Interviewer: The target is the YdaS antitoxin of the YdaST toxin-antitoxin system, from Sphingomonadaceae.

Target sequence: MANIPPNMRPVPQEVLIHMLAGMCGQTSDVLMMQYGISYNTWRKIRAGDPVRKSVAERLEQRVFGESR

Starting nanobody, numbered sequentially: QVQLVESGGGLVQPGGSLRLSCAASGFTISSSDTYWVRQAPGKGPEWLSHMSAGDGNTKYTDSVKGRFTISRDNAKNTLYLQMNSLKPDDTAVYYCVALPLGPNDKTYWGQGTQVTVSS

A model of the two together, with the target as the first chain:
């Protein structure tokens, strides 16, 4: 079992793949428009590092929920 | 011009080994987050492994941990995936993926190399 704080988890594989395949750019404006995240949060996501659960859940909803 | 070119795929028997190579040009592989992703017939893509820009820290998905090893050769600007103890379930097209550091860079994908594990 990973030693990850209970309020943190990695973004699911499928979400990361969608982001890598569909990302229009990595500027703060593009990241906020497309995914509602900061550049610093994106750095964690692309490295596979844990983020806050609320961030991971929001990204799951955006990727699978078809909303922007 | 940025390019990623995979090689080393092929047909192998269960239990066998292959090493995939991904030669990069137009950017520096050691300054990029790099990934191996595979796509089996009729399935969605599966993230397998990641190597961090700079320090080269590695991560693996559970299904390949202990069997696959990501590495890079900075002098050759090349990423590798050593695959041991191959199973029929590993049959897929394997892609290398690179995301150079910097807010203006985009994600680059190779064309993929076929790996088939069958007796």

Designer: All structures and binding effects here are computed, not measured.

Interviewer: The first mutant makes Lys59→Tyr, Gly102→Asp and Asp105→Glu in the nanobody. What do the original residues touch?

Designer: Lys59, in CDR2, forms a salt bridge with target Asp49 and a hydrogen bond to the backbone of target Ala47. In CDR3, Gly102 and Asp105 hydrogen-bond through their backbones to target Gln26. The combination is predicted to be helpful and becomes the best design so far. Tyr59 has no lasting contact, while Asp102 and Glu105 keep the backbone bonds. Binder Leu99 now reaches target Leu20 and binder Pro103 meets target Tyr39, though binder Tyr35 and Pro103 lose some hydrogen bonding. Better packing may outweigh the losses, but no single substitution can be credited.

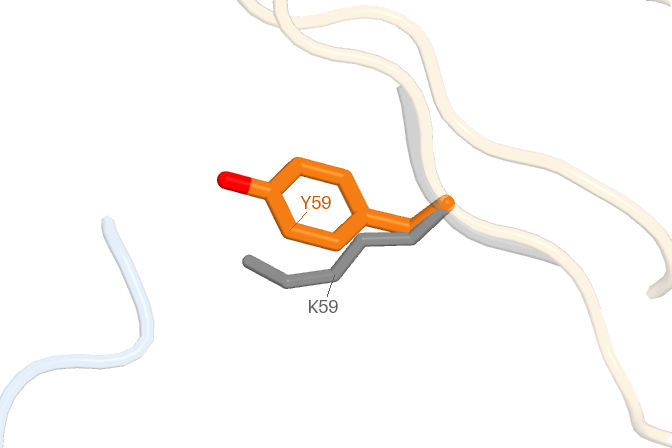
Lys59→Tyr, with the old side chain gray and the new one orange; target residues, blue in the close-ups, are too distant to appear here. The close-ups each come from a single predicted structure, whose polar contacts are dashed; only those that persist from model to model count as bonds in the text.

Interviewer: Building on that, what about Tyr35→Phe, Leu99→Ile and Pro100→Asp?

Designer: Tyr35, in CDR1, lies against the target's helical Leu16, Ile17 and Leu20. In CDR3, Leu99 nestles among target Leu20, Gln26, Trp42 and Arg46, with a backbone bond to that arginine. Pro100's backbone bonds to target Gln26 and Arg46. This mutant is predicted to be very harmful. The model finds no reliable way to place it, so even the conservative substitutions cannot be judged separately.

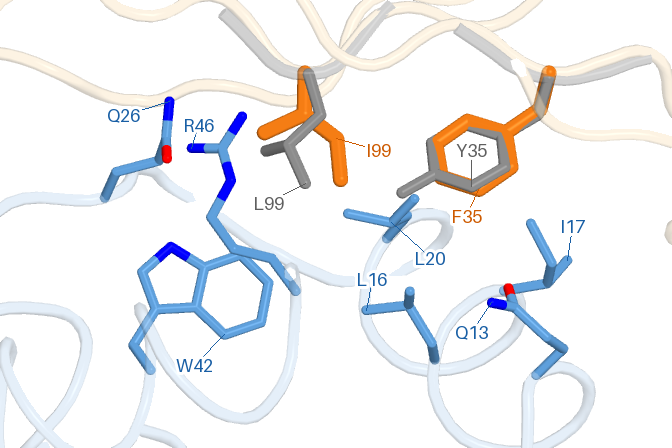
Leu99→Ile and Tyr35→Phe, overlaid on the earlier pose, near target Leu16, Ile17, Leu20 and Trp42.

Interviewer: And Asp33→Gln, Pro103→Asn and Asn104→Gln?

Designer: Asp33, in CDR1, makes a salt bridge with target Arg46. Pro103 rests on target Tyr39, and Asn104 grazes target Thr27. The prediction is that these are harmful. The nanobody shifts, and the new residues at 103 and 104 make backbone bonds to target Arg46. However, neutral Gln33 cannot keep the salt bridge, binder Tyr35 leaves target Leu20, and binder Leu99 leaves target Trp42. The new polar contacts probably fail to repay those losses.

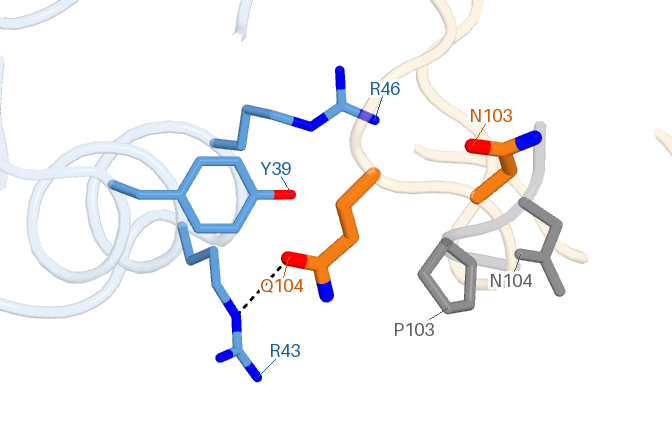
Asn104→Gln and Pro103→Asn, with the old binder overlaid on the new pose, near target Tyr39, Arg43 and Arg46.

Interviewer: What does Pro100→Met do alone?

Designer: It replaces the proline whose backbone links target Gln26 and Arg46, and it is predicted to be strongly harmful. No dependable binding arrangement emerges. Proline's ring restricts backbone rotation, so it may hold CDR3 in a shape that a flexible methionine does not maintain.

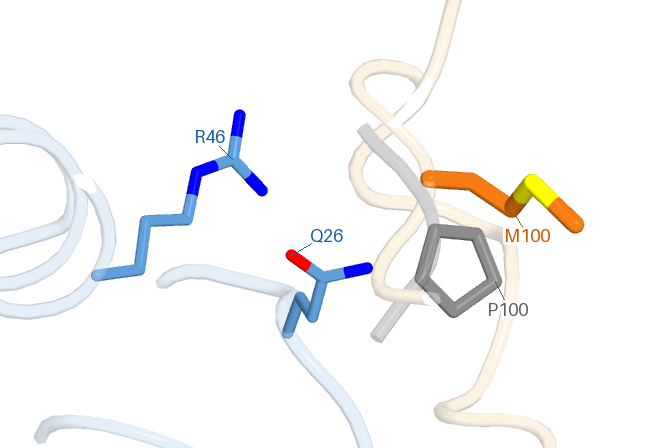
Pro100→Met beside target Gln26 and Arg46.

Interviewer: How about Tyr35→Gly, Leu101→Tyr and Thr107→Glu?

Designer: Tyr35 covers the target's hydrophobic helix face, and Leu101 only brushes target Tyr39 and Arg46. Thr107, in CDR3, touches target Leu20 and hydrogen-bonds to its backbone. Together they are predicted to be very harmful, leaving the placement uncertain. Removing an aromatic ring and putting a charge beside a leucine could both contribute.

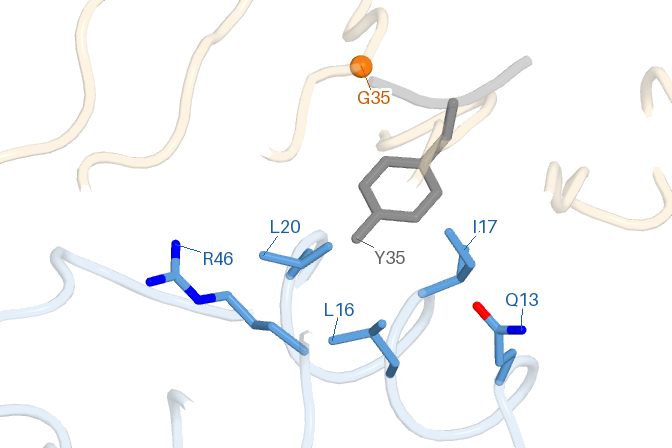
Tyr35→Gly near target Gln13, Leu16, Ile17, Leu20 and Arg46.

Interviewer: Suppose the only substitution is Pro100→Glu.

Designer: Pro100's backbone bonds to target Arg46 as well as Gln26, so this puts an acid near a positive charge. The predicted effect is severely harmful, with no convincing complex. Any attraction apparently cannot make up for losing the proline.

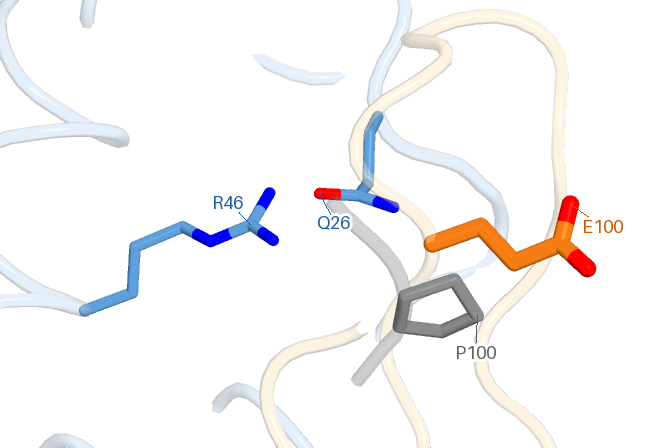
Pro100→Glu beside target Gln26 and Arg46.

Interviewer: What happens with Tyr35→Leu, Leu99→Val and Leu101→Asn?

Designer: Tyr35 and Leu99 both press against target Leu20, while Leu101 sits at the interface's edge. The set is predicted to be harmful, and the model cannot settle on a pose. Positions 35 and 99 stay hydrophobic but shrink, so they may fill the space less well, although Asn101 could also be responsible.

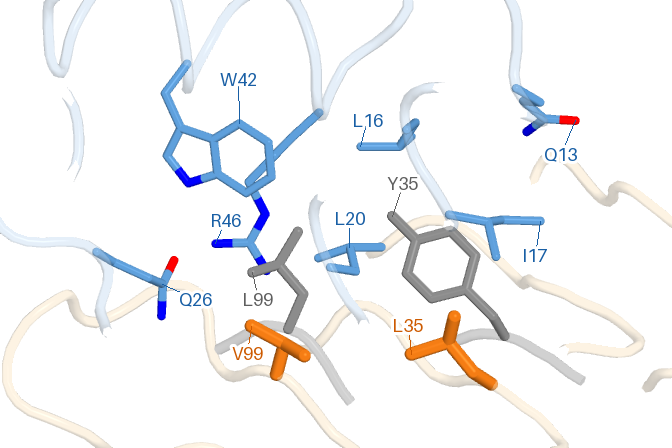
Leu99→Val and Tyr35→Leu near target Leu16, Ile17, Leu20 and Trp42.

Interviewer: And Pro100→Asp by itself?

Designer: This puts a shorter acid where the backbone meets target Gln26 and Arg46. It is predicted to be highly harmful, with no trustworthy placement. This substitution alone could therefore account for the earlier result with Phe35 and Ile99.

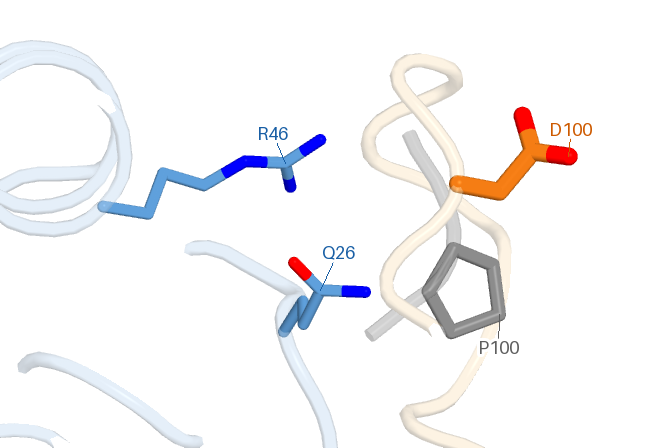
Pro100→Asp beside target Gln26 and Arg46.

Interviewer: Next come Tyr35→His, Leu99→Met and Pro100→Leu.

Designer: Tyr35 contacts the target helix bearing Ile17, Leu99 reaches target Trp42, and Pro100 bonds to target Gln26 and Arg46. Replacing them is predicted to be very harmful. No clear binding mode remains. Losing proline may suffice, so this says little about histidine or methionine.

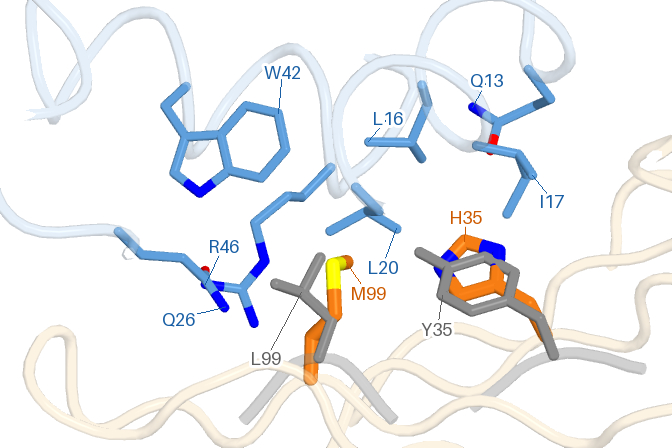
Leu99→Met and Tyr35→His near target Leu16, Ile17, Leu20 and Trp42.

Interviewer: What of Tyr35→Asp, Leu99→Ile and Pro100→Gly?

Designer: The same residues are involved, with Tyr35 and Leu99 sharing target Leu20 and Pro100 supplying backbone bonds. A strongly harmful effect is predicted, and the pose is unresolved. Aspartate is a poor chemical match for a hydrophobic patch, and glycine probably loosens the loop.

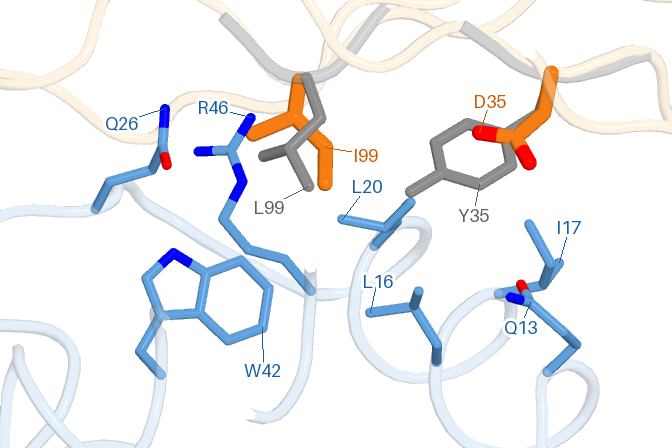
Leu99→Ile and Tyr35→Asp, overlaid on the earlier pose, near target Leu16, Ile17, Leu20 and Trp42.

Interviewer: How does Thr34→Met fare?

Designer: Thr34, in CDR1, has no persistent contact with the target. The substitution is predicted to be helpful, and this mutant is now the best design so far. Met34 makes no lasting contact either, but the backbone of framework Trp47 gains a hydrogen bond to target Glu14. The effect is presumably indirect, perhaps through packing inside the nanobody.

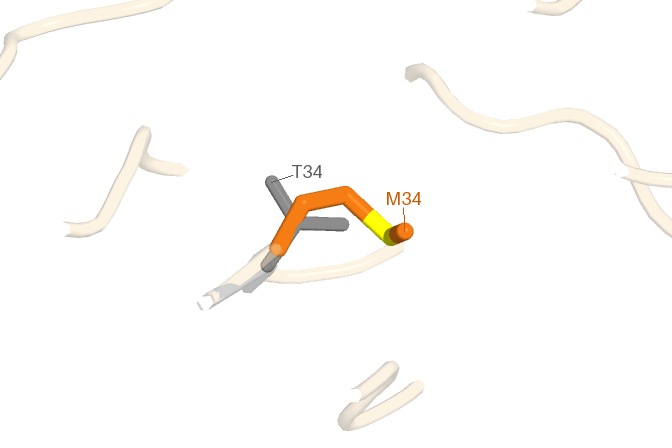
Thr34→Met, with no target residue near enough to show.

Interviewer: From there, what about Met34→Thr, Leu101→Val and Asp102→Gly?

Designer: Met34 is off the interface, Leu101 skims target Tyr39 and Arg46, and Asp102's backbone bonds to target Gln26. This is predicted to be very harmful, with no credible pose. It reverses substitutions from both earlier gains and adds a β-branched residue to CDR3, so the cause cannot be singled out.

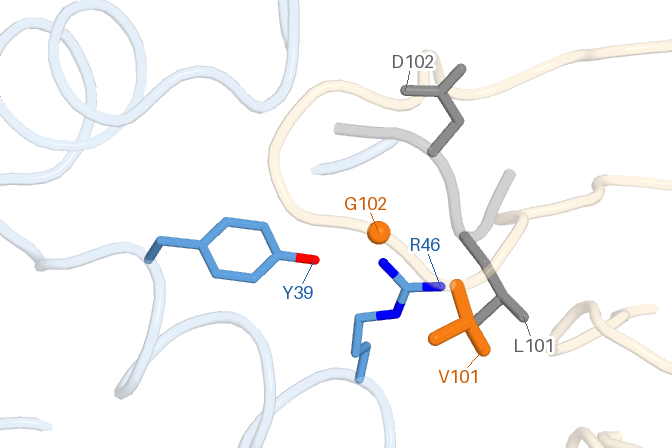
Asp102→Gly and Leu101→Val near target Tyr39 and Arg46.

Interviewer: And Asp33→Ser, Pro100→Ser and Leu101→Gly?

Designer: All three sit near target Arg46: Asp33 pairs with its charge, Pro100 hydrogen-bonds to it, and Leu101 touches it lightly. Predictions mark the mutant as severely harmful, and its position on the target is uncertain. It probably suffers from both a missing charge partner and a floppier loop.

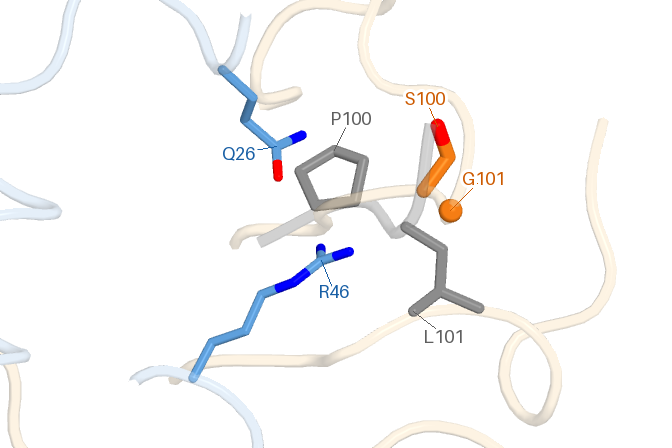
Pro100→Ser and Leu101→Gly near target Gln26 and Arg46.

Interviewer: What does Asp55→Ser do?

Designer: Asp55 is in CDR2 and makes no stable target contact. Its replacement is predicted to be very harmful. Ser55 also stays clear of the target, while the hydrogen bonds from binder Trp47 to target Glu14 and from binder Thr107 to target Leu20 disappear. The contacts do not really explain so large an effect.

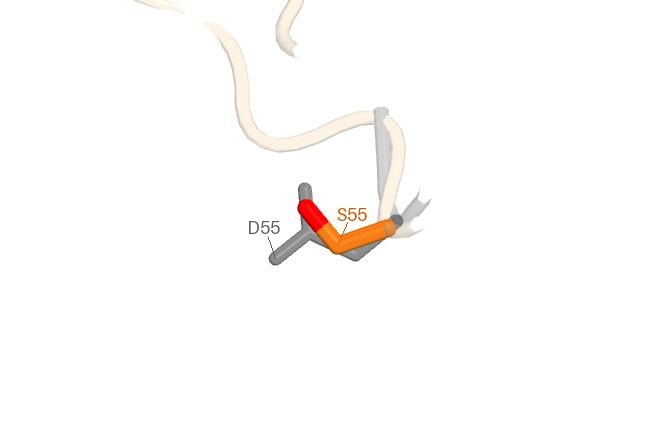
Asp55→Ser, with no target residue close enough to draw.

Interviewer: What if Asp55→Ser comes with Ser32→Ala and Thr107→Ala?

Designer: Ser32, in CDR1, and Asp55 have no lasting contacts, while Thr107 touches target Leu20 and bonds to its backbone. The trio is predicted to be helpful, making it the best design so far. Ala32 and Ser55 stay off the interface, and Ala107 keeps the packing without the bond. Binder Pro103 gains packing and a backbone-to-backbone bond with target Gln26, and binder Trp109 reaches target Ile17. A smaller residue at 107 may allow closer seating, but neither alanine is isolated. Serine 55's effect evidently depends on its context.

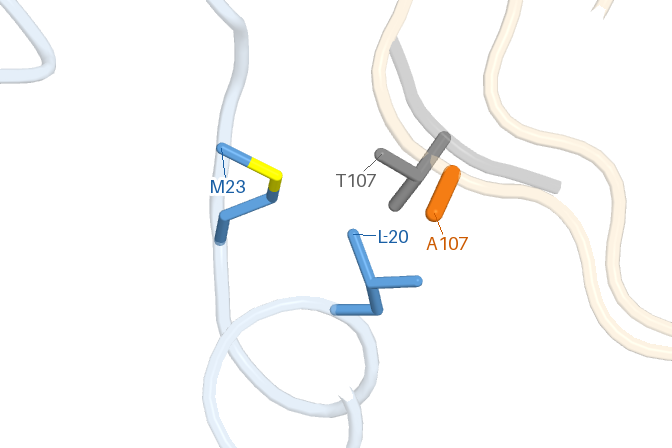
Thr107→Ala beside target Leu20 and Met23.

Interviewer: In that design, what about Pro100→Tyr?

Designer: Pro100 still makes its backbone bonds to target Gln26 and Arg46. Tyrosine is predicted to be strongly harmful, and no reliable complex forms in the model. An aromatic side chain seems no better at replacing proline's constraint than methionine or the acids.

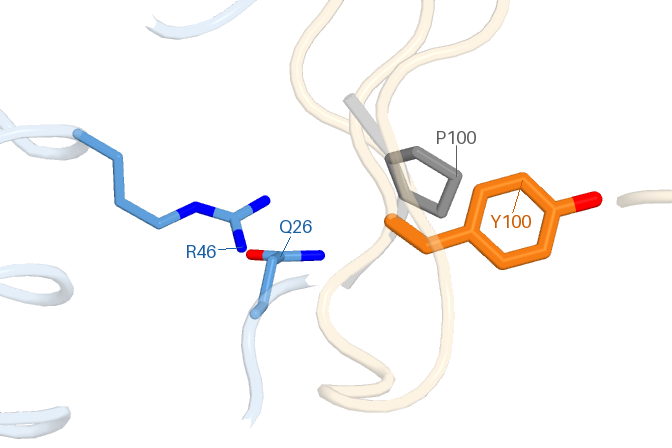
Pro100→Tyr beside target Gln26 and Arg46.

Interviewer: How about Leu99→Gln, Pro100→Gln and Pro103→Thr?

Designer: Leu99 sits among target Leu20, Gln26, Trp42 and Arg46, with Pro100 bonding alongside. Pro103 rests against target Gln26 and Tyr39 and pairs its backbone with those of target Gln26 and Thr27. The mutant is predicted to be very harmful. The pose moves, both new glutamines hold on to target Gln26 alone, and Thr103 makes only glancing contact. Binder Tyr35 slides from target Leu16 and Ile17 toward Arg46. Losing a hydrophobic anchor and both prolines probably unseats the loop.

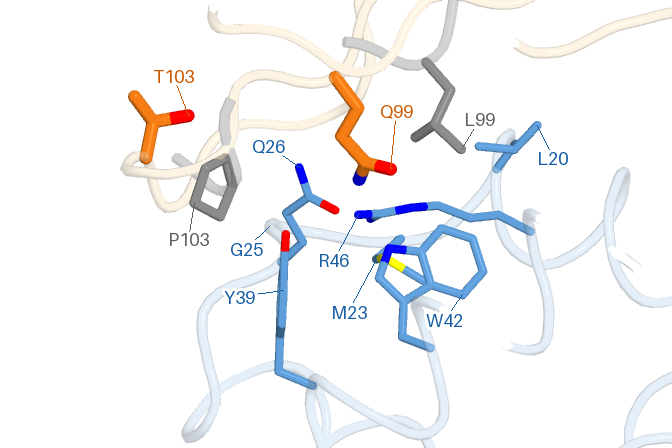
Leu99→Gln and Pro103→Thr near target Leu20, Gln26, Tyr39, Trp42 and Arg46.

Interviewer: And Leu99→Tyr, Pro103→Leu and Glu105→Ile?

Designer: All three touch target Gln26, Glu105 through its backbone, while Leu99 also meets target Trp42 and Pro103 meets target Tyr39. The predicted result is highly harmful, with no well-defined pose. Tyrosine may be too bulky at 99, and the other substitutions may distort the loop.

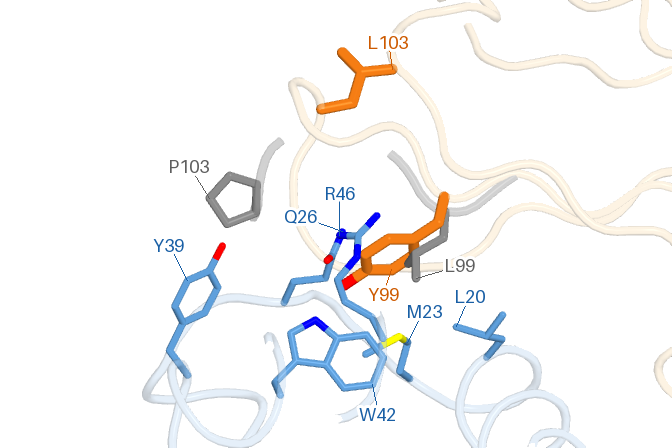
Leu99→Tyr and Pro103→Leu, overlaid on the earlier pose, near target Leu20, Gln26, Tyr39 and Trp42.

Interviewer: What about Asp33→Thr, Pro100→Phe and Leu101→Phe?

Designer: These surround target Arg46, through Asp33's salt bridge, Pro100's backbone bond and Leu101's light touch. They are predicted to be very harmful. Phe100 keeps the backbone bonds and Phe101 lies against that arginine, but the salt bridge is gone. Binder Leu99 also loses its packing with target Gln26 and its bond to target Arg46. So proline is not strictly required for position 100's bonds, though it may help position its neighbor.

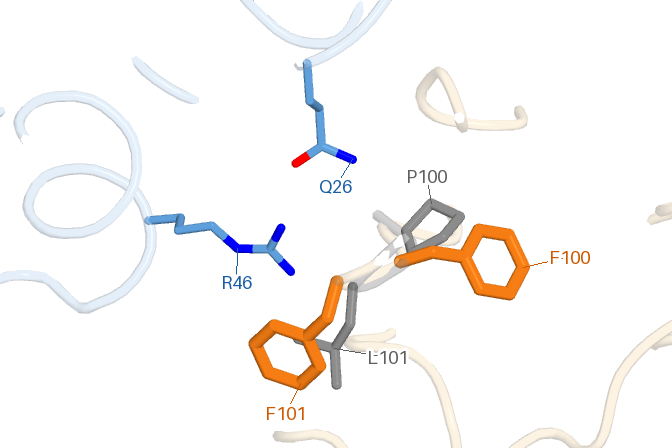
Pro100→Phe and Leu101→Phe near target Gln26 and Arg46.

Interviewer: Which design is best overall?

Designer: The one carrying Ser32→Ala, Thr34→Met, Asp55→Ser, Lys59→Tyr, Gly102→Asp, Asp105→Glu and Thr107→Ala. It is predicted to bind far better than the start, with a confidently modelled interface.

Final sequence: QVQLVESGGGLVQPGGSLRLSCAASGFTISSADMYWVRQAPGKGPEWLSHMSAGSGNTYYTDSVKGRFTISRDNAKNTLYLQMNSLKPDDTAVYYCVALPLDPNEKAYWGQGTQVTVSS

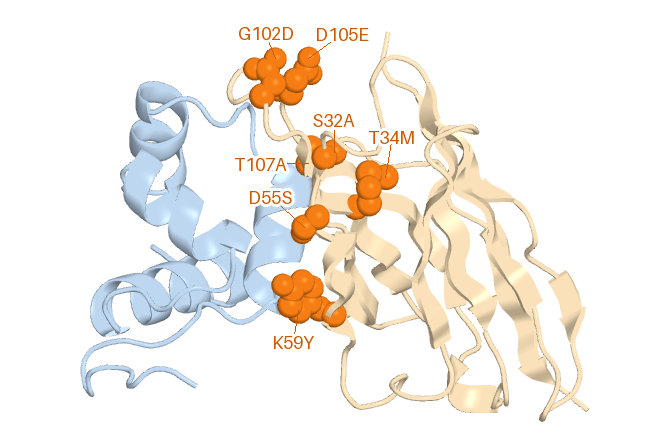
The final complex, with the target pale blue, the binder pale orange and side chains that differ from the start as orange spheres.

Interviewer: So what does this target want from a binder?

Designer: The predictions favor hydrophobic cover for the target helix spanning Leu16 to Ala21, supplied by binder Tyr35, Val37, Pro45, Trp47 and Trp109, with a small Ala107 beside target Leu20. They favor leucine at binder position 99, between target Leu20 and Trp42, and an acid at 33 facing target Arg46. They also favor a CDR3 that keeps Pro100 and Pro103 and offers its backbone to target Gln26, Thr27 and Arg46. Met34 appears to help indirectly.

Above all, they argue against replacing Pro100, which is harmful in every predicted case. Changing the size or polarity of binder residues 35 and 99, replacing Pro103 or removing Asp33's charge also looks unfavorable, though that evidence comes only from combined substitutions.